Researcher: The target is a PAS domain-containing protein from Alphaproteobacteria: MDELQENDIQDPRLRRFYSYWRSQHVDQRPPSRSDLDPLDFSYVIGFVTLIDVEPNPLRFRFRLVASTVTEHLGYELTGKYLDEVPEPGLRTYLDDAYRRLVRDRRPLYEGGDRTLDLRIWRHESVLLPCTDADGVVSMILSARVTQMPRRVASSG

The starting antibody Fv, numbered sequentially along each chain, is: VH: QVHLQQSGAELMKPGASVKISCKATGYTFRYDVMEWVKQRPGHGLEWLGEIWPYYGYAHYNEKFKGKATFTTDTSSNTAYMQLSSLTSEDSAVYYCSRIDYDGGSSYWGQGTSVTVSS VL: DIVMTQATPSIPVTPGESVSISCRSNKSLQNFNGNNLLYWFLQRPGQSPRLLIFRASNRVSGVPDRFSGSGSGTAFTLRISRVEAADVGIYFCLQDYNLLYTFGAGTKLELK

In silico complex, binder last:
């Protein structure tokens, strides 16, 4: 089985957040929203977005959007639904990621380097399921960071 | 132990409708996704779509929208697929399936043969 | 739309031979965690399909180690070392990139 491992995550704040989420499991079930204490992940609080997963019909609502995400987008999504996201590419990407997380009940991680102007930019995001008492995904925790760029390596 | 038991073979006339059942045991049916797959000789396997019982969500392959309809009865742990306006192209074996794409497991019903005769 | 191509519809084999089955997509299947969302199924005669390989290269528990998957992006291979008579059947690849699942047309492995 290919499970996300702590060492797959490069940013130490995201790694610590993932480890915290892992530590809150009860009987191998992901934690509920109420099992998590925001004081225990204050080091990422400005990077965390909370998404409610609503049934009948299935919809995703942004309960809280990270301030860094709002600044990057230039508009506020808190209180809105995913289908209200104006950019079709972003809407489709998030819809795929959220549905996959809900279906599989497993963390999703995206990280990558992008070279721009002889600098390497790393972005990382992690999506973590939260379950209700019945073990179904009712909330998604999203944390996204972008690290400071580094020079393209040429020789040690 | 996960088991998916499908209803028996169906011989149908063109223009009719048919409803295929898939009874699930050995897991929490209400909280898991059920896939539906069609197999015709010479056409391989085709994904019809899926149903997510708890969320009230069905996702269809665009090719089969209007042809197939998915429902569930969570009290009997049974998924259903209805095929409407049958033609000879609907003659196939139909499978229900529970596939864990990340966990590396799959469970399939035994298949239900539908034959549409002219 | 993602199109999955298995160019070879049938491969005749003799037991003990090694064989490779190809699957190609028109778009990259690489997604979250760097995973290639490509799956291999076997359908033996008279049986339901059975998952062999998930995420391009991961063998399902209980599948013999003579089955191996490889490839990335748009090109994937299922290799079967030392083919046995029980390996005959139709091999399908499946993509799960955007939850819009597409099977390849299948490659039949049959005894010479």
């Amino acid at each position: 089985m290919d499970e996300l491992q702590e060492n797959d995550i490069q940013d130490p704040r995201l790694r610590r957040f993932y480890s915290y989420w892992r530590s809150q499991h009860v009987d191998q079930r992901p934690p509920s929203r109420s099992d998590l204490d925001p004081l225990d992940f204050s080091y990422v609080i400005g990077f965390v977005t909370l998404i409610d997963v609503e049934p009948n019909p299935l919809r995703f609502r942004f309960r809280l959007v990270a301030s860094t995400v709002t600044e990057h987008l230039g508009y506020e999504l808190t209180g809105k639904y995913l289908d209200e996201v104006p950019e079709p590419g972003l809407r489709t990407y998030l819809d795929d990621a959220y549905r996959r997380l809900v279906r599989d009940r497993r963390p999703l991680y995206e990280g990558g380097d992008r070279t721009l102007d002889l600098r390497i930019w790393r972005h990382e995001s992690v999506l973590l399921p939260c379950t209700d008492a019945d073990g179904v995904v009712s909330m998604i925790l999203s944390a996204r960071v972008t690290q400071m760029p580094r020079r393209v390596a040429s020789s040690g | 132990q996960v088991h998916l038991q499908q209803s028996g073979a169906e011989l149908m006339k063109p223009g009719a409708s048919v409803k295929i059942s898939c009874k699930a045991t050995g897991y929490t049916f209400r909280y898991d996704v059920m896939e539906w797959v069609k197999q015709r000789p010479g056409h391989g396997l085709e994904w019809l779509g899926e149903i997510w019982p708890y969320y009230g969500y069905a996702h269809y392959n665009e090719k089969f929208k209007g042809k197939a309809t998915f429902t569930t009865d969570t009290s009997s742990n049974t998924a259903y697929m209805q095929l409407s306006s049958l033609t000879s192209e609907d003659s196939a074996v139909y499978y229900c399936s529970r596939i864990d794409y990340d966990g590396g497991s799959s469970y399939w019903g035994q298949g239900t043969s539908v034959t549409v005769s002219s | 739309d993602i199109v999955m191509t298995q160019a070879t519809p049938s491969i005749p084999v003799t037991p003990g031979e090694s064989v490779s089955i190809s699957c190609r997509s028109n778009k990259s299947l690489q997604n979250f965690n760097g995973n290639n969302l490509l799956y291999w199924f076997l359908q033996r005669p008279g049986q339901s399909p059975r998952l062999l390989i998930f995420r391009a290269s991961n063998r399902v528990s209980g599948v013999p180690d003579r089955f191996s998957g490889s490839g990335s992006g748009t090109a994937f291979t299922l290799r079967i070392s030392r083919v046995e008579a029980a390996d005959v059947g139709i091999y399908f690849c499946l993509q799960d990139y955007n939850l819009l699942y597409t099977f390849g047309a299948g490659t039949k492995l049959e005894l010479k």

Modeller: All structures and effects here come from a prediction model, and real binding may differ.

Researcher: What happens with heavy-chain Asp32 to Glu and Gly103 to Ala, plus light-chain Asn58 to Lys and Leu99 to Val?

Modeller: The modelled interaction gets much weaker. Glu32 keeps the salt bridge to target Arg105, Lys58 turns a hydrogen bond with target Asp2 into a salt bridge, and Ala103 loses a faint contact. The shorter Val99 no longer rests against target Arg99 and Arg100, a plausible cost, though no swap is isolated.

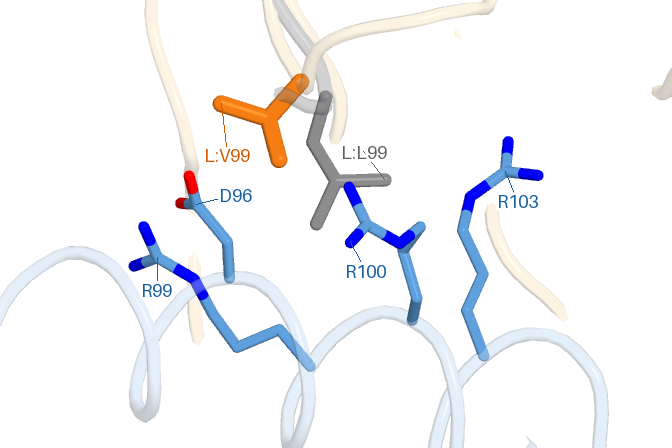
Light-chain Leu99 to Val near target Asp96, Arg99, Arg100 and Arg103, with the old side chain gray, the new one orange and the target blue. Dashes in these pictures mark polar contacts in a single prediction; a bond that most other predictions lack is treated as absent in the text.

Researcher: And heavy-chain Asp102 to Glu with light-chain Tyr101 to Leu?

Modeller: That pair is predicted to be helpful and joins the parent sequence. The contacts don't explain why: Glu102 still lies against target Arg106 and the like-charged Asp104, while Leu101 gives up a hydrogen bond to target Arg103.

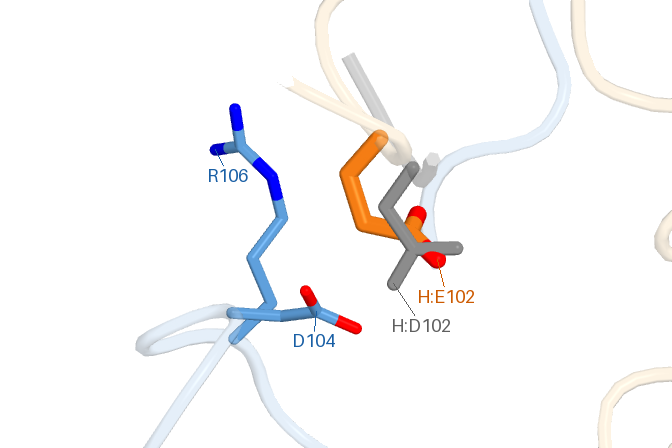
Heavy-chain Asp102 to Glu beside target Asp104 and Arg106.

Researcher: How about heavy-chain Trp52 to Glu and light-chain Phe32 to Gln?

Modeller: They are predicted to be very harmful, leaving no reliable placement on the target. In the parent sequence, Trp52 in CDR-H2 covers target Leu58, Arg99, Val102 and Arg103, and Phe32 in CDR-L1 meets target Tyr93, Tyr109 and Glu110. Smaller polar side chains probably cannot replace those broad surfaces.

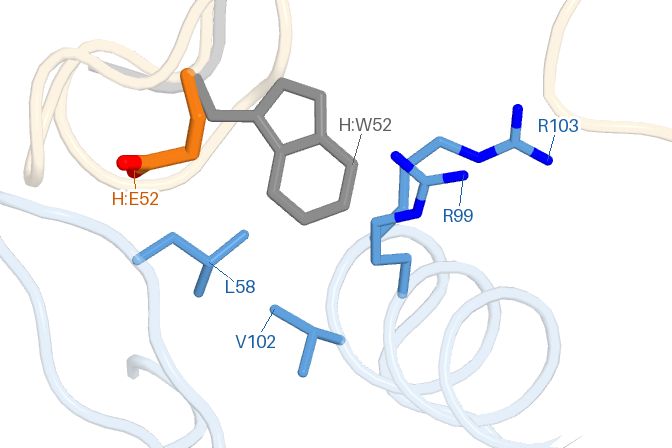
Heavy-chain Trp52 to Glu, laid onto the parent sequence's pose, with target Leu58, Arg99, Val102 and Arg103.

Researcher: Take heavy-chain Tyr31 to Asp and Trp52 to Gln, with light-chain Asn33 to Phe and Arg55 to Lys.

Modeller: The modelled interaction is far weaker, and the pose is uncertain. The swaps remove Tyr31's ring from the target's Asp134 to Val136 loop and Trp52's from its patch. They also replace Asn33, which bonds to the target Tyr109 backbone, and Arg55, which pairs with target Asp2. Any of these could matter.

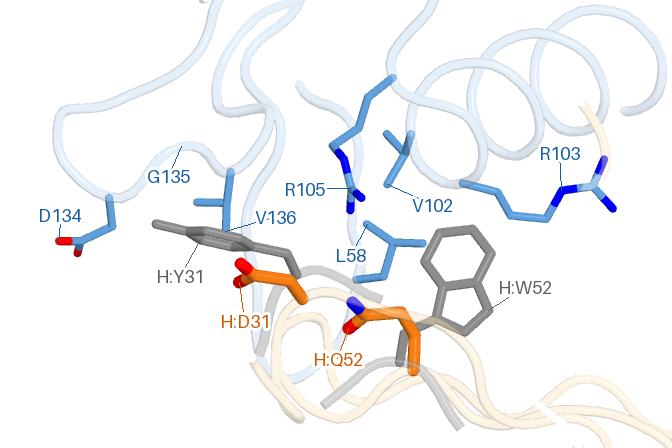
Heavy-chain Tyr31 to Asp and Trp52 to Gln, with target Leu58, Val102, Arg103, Arg105, Asp134 and Val136.

Researcher: What about heavy-chain Gly104 to Asn and light-chain Leu37 to Tyr?

Modeller: The modelled interaction gets stronger, so this mutant becomes the parent sequence. Leu37 only grazes target Arg100, whereas the longer Tyr37 packs against it, and aromatic rings suit arginine's flat charged group. Asn104, like the glycine, makes no lasting contact. CDR-H2 also gains backbone hydrogen bonds to target Asn56 and Leu58, so the benefit may be shared.

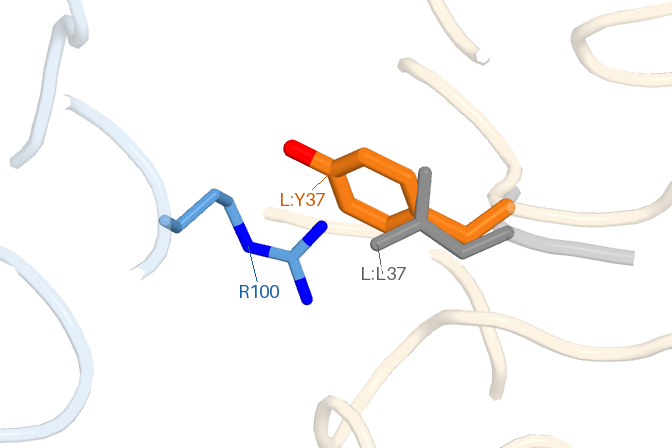
Light-chain Leu37 to Tyr beside target Arg100.

Researcher: Suppose the heavy chain takes Tyr57 to His and Gly103 to Pro.

Modeller: This is predicted to be harmful. His57 keeps the hydrogen bond to target Arg99 and the contact with target Leu58, but its smaller ring stops packing on the arginine. Pro103 just brushes the target and may constrain CDR-H3, where Glu102 loses its packing on target Asp104.

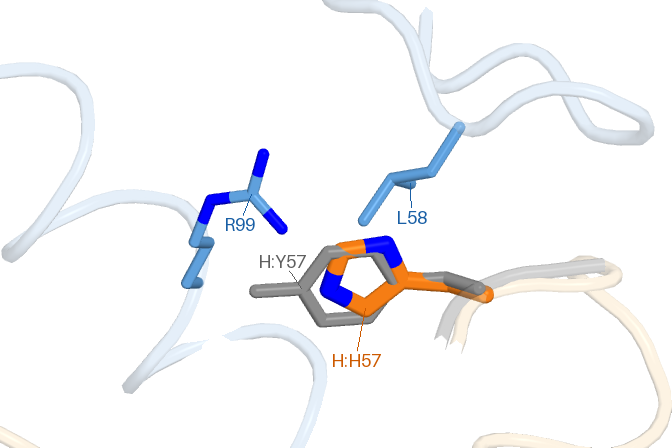
Heavy-chain Tyr57 to His with target Leu58 and Arg99.

Researcher: And heavy-chain Tyr31 to Arg with Asp32 to Glu?

Modeller: Together they are predicted to be harmless, but no improvement, so the parent sequence stays. Arg31 loses tyrosine's hydrogen bond to target Asp134 and sits near the like-charged target Arg105. It keeps the backbone bond, though, and packs along target Arg105, Gly135 and Val136, which may compensate. Glu32 preserves the salt bridge to target Arg105.

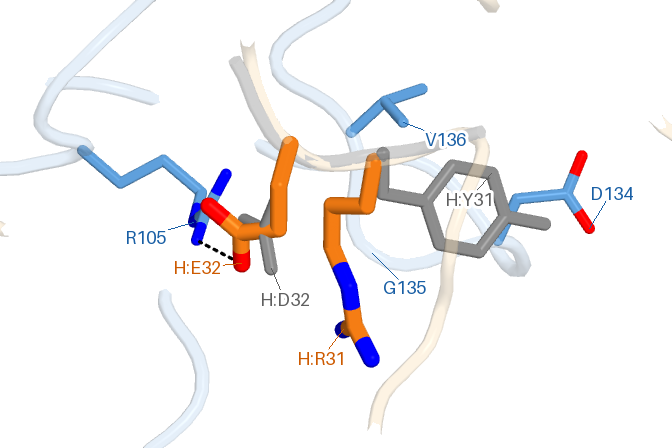
Heavy-chain Tyr31 to Arg and Asp32 to Glu, with target Arg105, Asp134, Gly135 and Val136.

Researcher: What of heavy-chain Tyr101 to Leu and Glu102 to Asp, plus light-chain Arg55 to Gln and Leu99 to Asp?

Modeller: The prediction is a much weaker interaction, with no dependable pose. Tyr101 packs on target Arg103 in the parent sequence, and Leu99 on target Asp96, Arg99 and Arg100. Losing the ring, or putting a negative charge near target Asp96, could be responsible, but the four swaps cannot be separated.

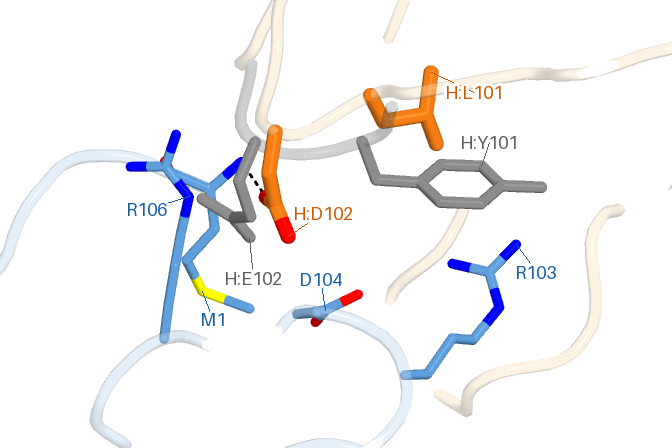
Heavy-chain Glu102 to Asp and Tyr101 to Leu, with target Met1, Arg103, Asp104 and Arg106.

Researcher: How do heavy-chain Val33 to Trp and Asp100 to Gly fare?

Modeller: They are predicted to be severely harmful, and the complex has no clear arrangement. Val33 already touches target Arg103, so tryptophan may be too bulky there. Asp100 has no regular target contact, but glycine could loosen CDR-H3.

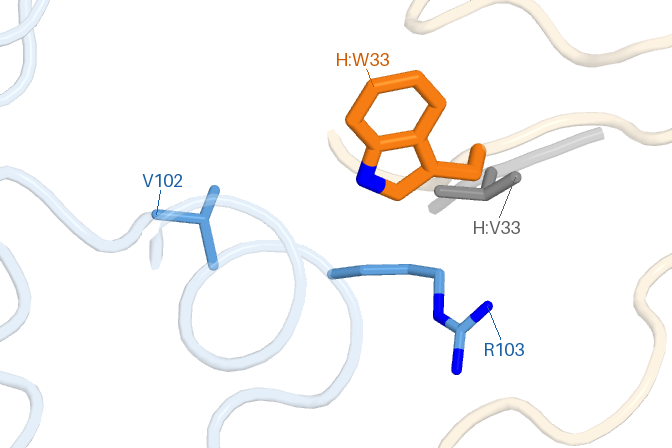
Heavy-chain Val33 to Trp, laid onto the parent sequence's pose, with target Val102 and Arg103.

Researcher: Consider heavy-chain Asp100 to Pro, Tyr101 to Trp and Glu102 to Asp, with light-chain Asn31 to Tyr.

Modeller: This set is predicted to be helpful, and all four enter the parent sequence. Trp101 trades tyrosine's contact with target Arg103 for a spread across target Asp2, Asp104 and Arg106. Light-chain Tyr31 reaches where asparagine did not, hydrogen bonding to target Asp96 and packing on it, Arg100 and Leu108. Pro100 stays off the target, and Asp102 draws back from the like-charged target Asp104. The larger rings plausibly help offset a lost salt bridge between heavy-chain Asp32 and target Arg105.

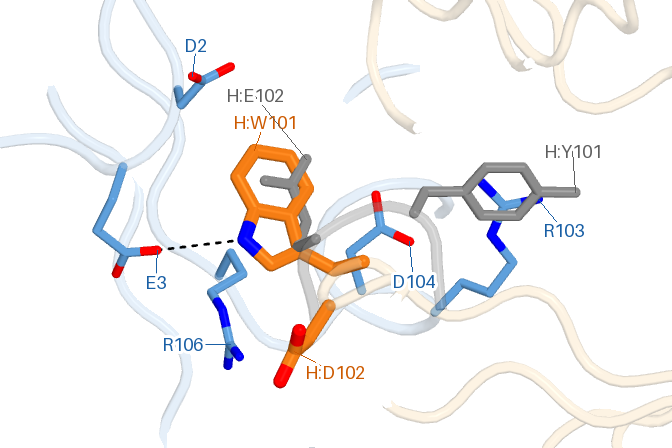
Heavy-chain Tyr101 to Trp and Glu102 to Asp, with target Asp2, Glu3, Arg103, Asp104 and Arg106.

Researcher: What about heavy-chain Tyr31 to Asp with light-chain Tyr37 to Phe?

Modeller: The modelled interaction weakens sharply. Phe37 still packs on target Arg100, which points suspicion at Asp31. It keeps the backbone bond to target Arg105 but loses both packing and hydrogen bonding with target Asp134, which may repel it. Some CDR-L1 packing also disappears.

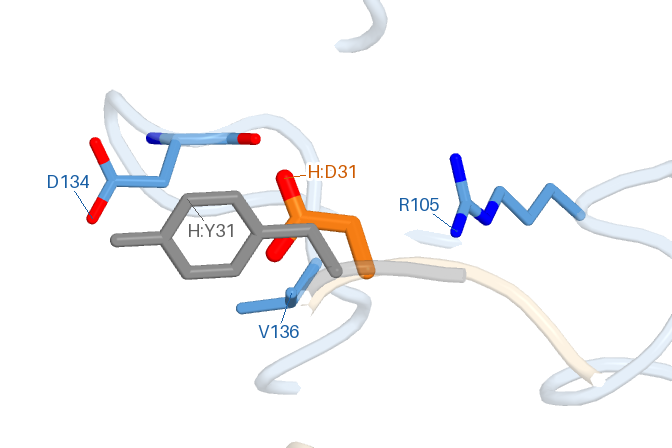
Heavy-chain Tyr31 to Asp with target Arg105, Asp134 and Val136.

Researcher: And heavy-chain Tyr31 to Asp alongside Tyr54 to Lys?

Modeller: That is predicted to be very harmful, with no trustworthy pose. Both tyrosines lean on target Val136, and Tyr54 also covers target Pro55. Charged replacements probably suit this nonpolar patch poorly.

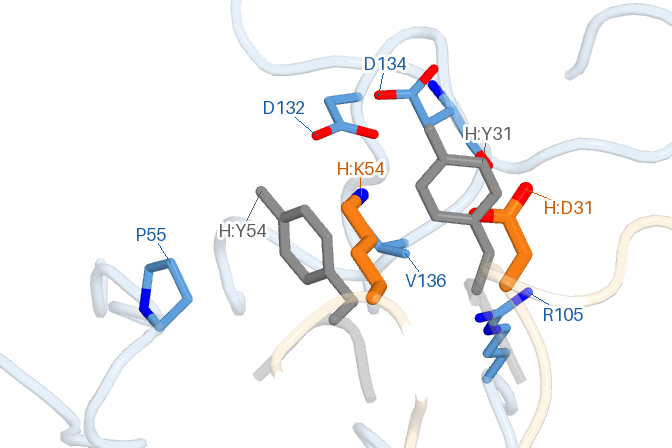
Heavy-chain Tyr31 to Asp and Tyr54 to Lys, laid onto the parent sequence's pose, with target Pro55, Arg105, Asp132, Asp134 and Val136.

Researcher: What do light-chain Gly34 to Arg and Tyr97 to Phe do?

Modeller: The modelled interaction is about unchanged, and neither is kept. Arg34 exchanges a backbone bond with target Met1 for one to target Asp2, adds a salt bridge to target Asp8, and packs on target Leu4 and Tyr109. Neighbouring light-chain Tyr31 and Phe32 lose some packing, perhaps cancelling the gain. Phe97 retains the backbone bond to target Arg100, which needs no hydroxyl.

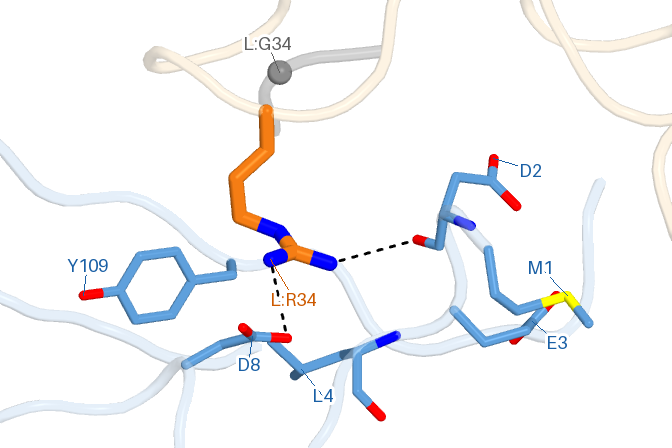
Light-chain Gly34 to Arg with target Met1, Asp2, Leu4, Asp8 and Tyr109.

Researcher: How about heavy-chain Asp32 to Tyr and light-chain Leu99 to Ile?

Modeller: The modelled interaction gets weaker. Tyr32 packs on target Arg105, which aspartate hardly reaches, but heavy-chain Tyr31 loses its hydrogen bonds to target Arg105 and Asp134. Ile99 keeps target Arg100 while shifting from Arg99 to Arg103. Either disturbance could explain it.

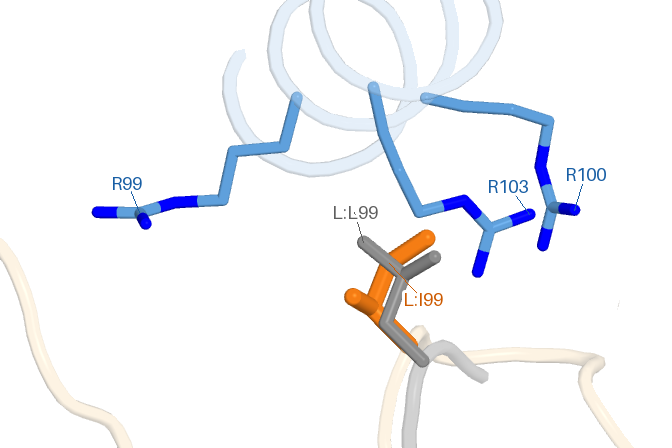
Light-chain Leu99 to Ile with target Arg99, Arg100 and Arg103.

Researcher: And heavy-chain Tyr54 to Ala with light-chain Asp96 to Ser?

Modeller: The prediction is that they are harmful. Ala54 still touches target Val136 but no longer reaches Pro55. Ser96 loses both the salt bridge to target Arg103 and the backbone bond to target Arg100. Heavy-chain Glu35 pairs with target Arg103 instead, apparently without making up the loss.

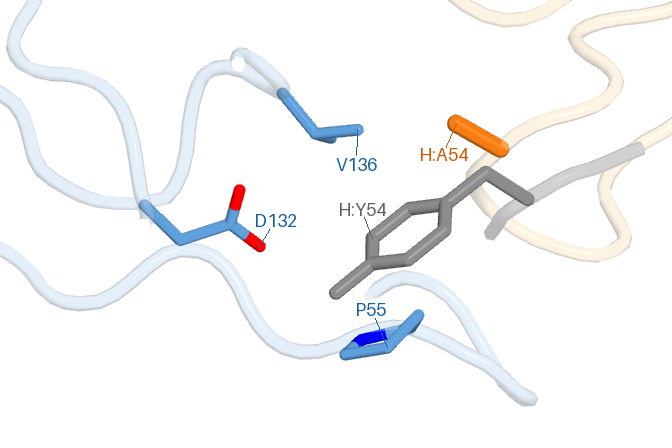
Heavy-chain Tyr54 to Ala with target Pro55, Asp132 and Val136.

Researcher: What happens with heavy-chain Tyr31 to Ser, Trp52 to Tyr, Tyr57 to Ser and Trp101 to Phe?

Modeller: This mutant's modelled interaction is weaker. Every side chain shrinks: Ser31 stops packing on target Asp134 and Val136, Tyr52 only skims target Val102, Ser57 leaves target Arg99, and Phe101 loses target Asp2. New salt bridges form elsewhere but seem not to replace the lost surface.

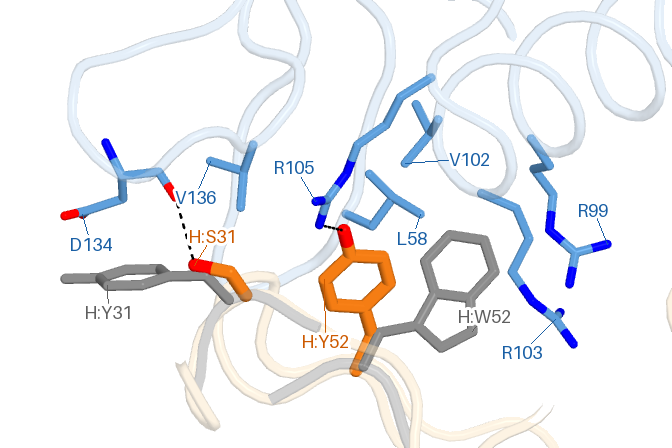
Heavy-chain Tyr31 to Ser and Trp52 to Tyr, with target Leu58, Arg99, Val102, Arg103, Arg105, Asp134 and Val136.

Researcher: Which design comes out best?

Modeller: The one that adds heavy-chain Pro100, Trp101 and Asn104 and light-chain Tyr31, Tyr37 and Leu101 to the start. Its predicted interaction is far stronger than the starting design's, and its modelled interface is confident: VH: QVHLQQSGAELMKPGASVKISCKATGYTFRYDVMEWVKQRPGHGLEWLGEIWPYYGYAHYNEKFKGKATFTTDTSSNTAYMQLSSLTSEDSAVYYCSRIPWDGNSSYWGQGTSVTVSS VL: DIVMTQATPSIPVTPGESVSISCRSNKSLQYFNGNNYLYWFLQRPGQSPRLLIFRASNRVSGVPDRFSGSGSGTAFTLRISRVEAADVGIYFCLQDYNLLLTFGAGTKLELK

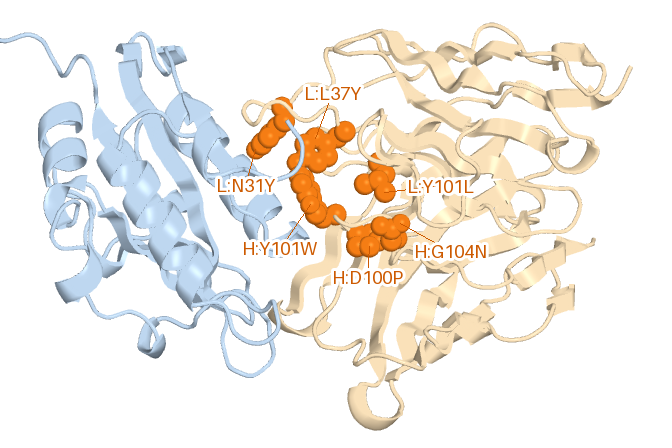
The whole final complex, with the target pale blue, the binder pale orange and side chains that differ from the start as orange spheres.

Researcher: So what does this target want from a binder?

Modeller: The predictions favor large aromatic side chains around the target helix bearing Arg99, Arg100 and Arg103, and over the nearby loops. On the heavy chain, that means Trp52, Tyr55 and Tyr57 around target Leu58, Tyr31 and Tyr54 at target Val136, and Trp101 across target Asp104 and Arg106. On the light chain, Tyr31, Phe32 and Tyr37 cover the region of target Arg100 and Leu108, Leu99 lies on target Arg99 and Arg100, and Asp96 supplies a negative partner for target Arg103.

They disfavor shrinking those rings, aspartate at heavy-chain 31 (though arginine appears tolerated), extra bulk at heavy-chain 33 and replacing light-chain Leu99. New salt bridges do not appear to make up for lost packing. Since every mutant combines swaps, each single-position preference remains an inference.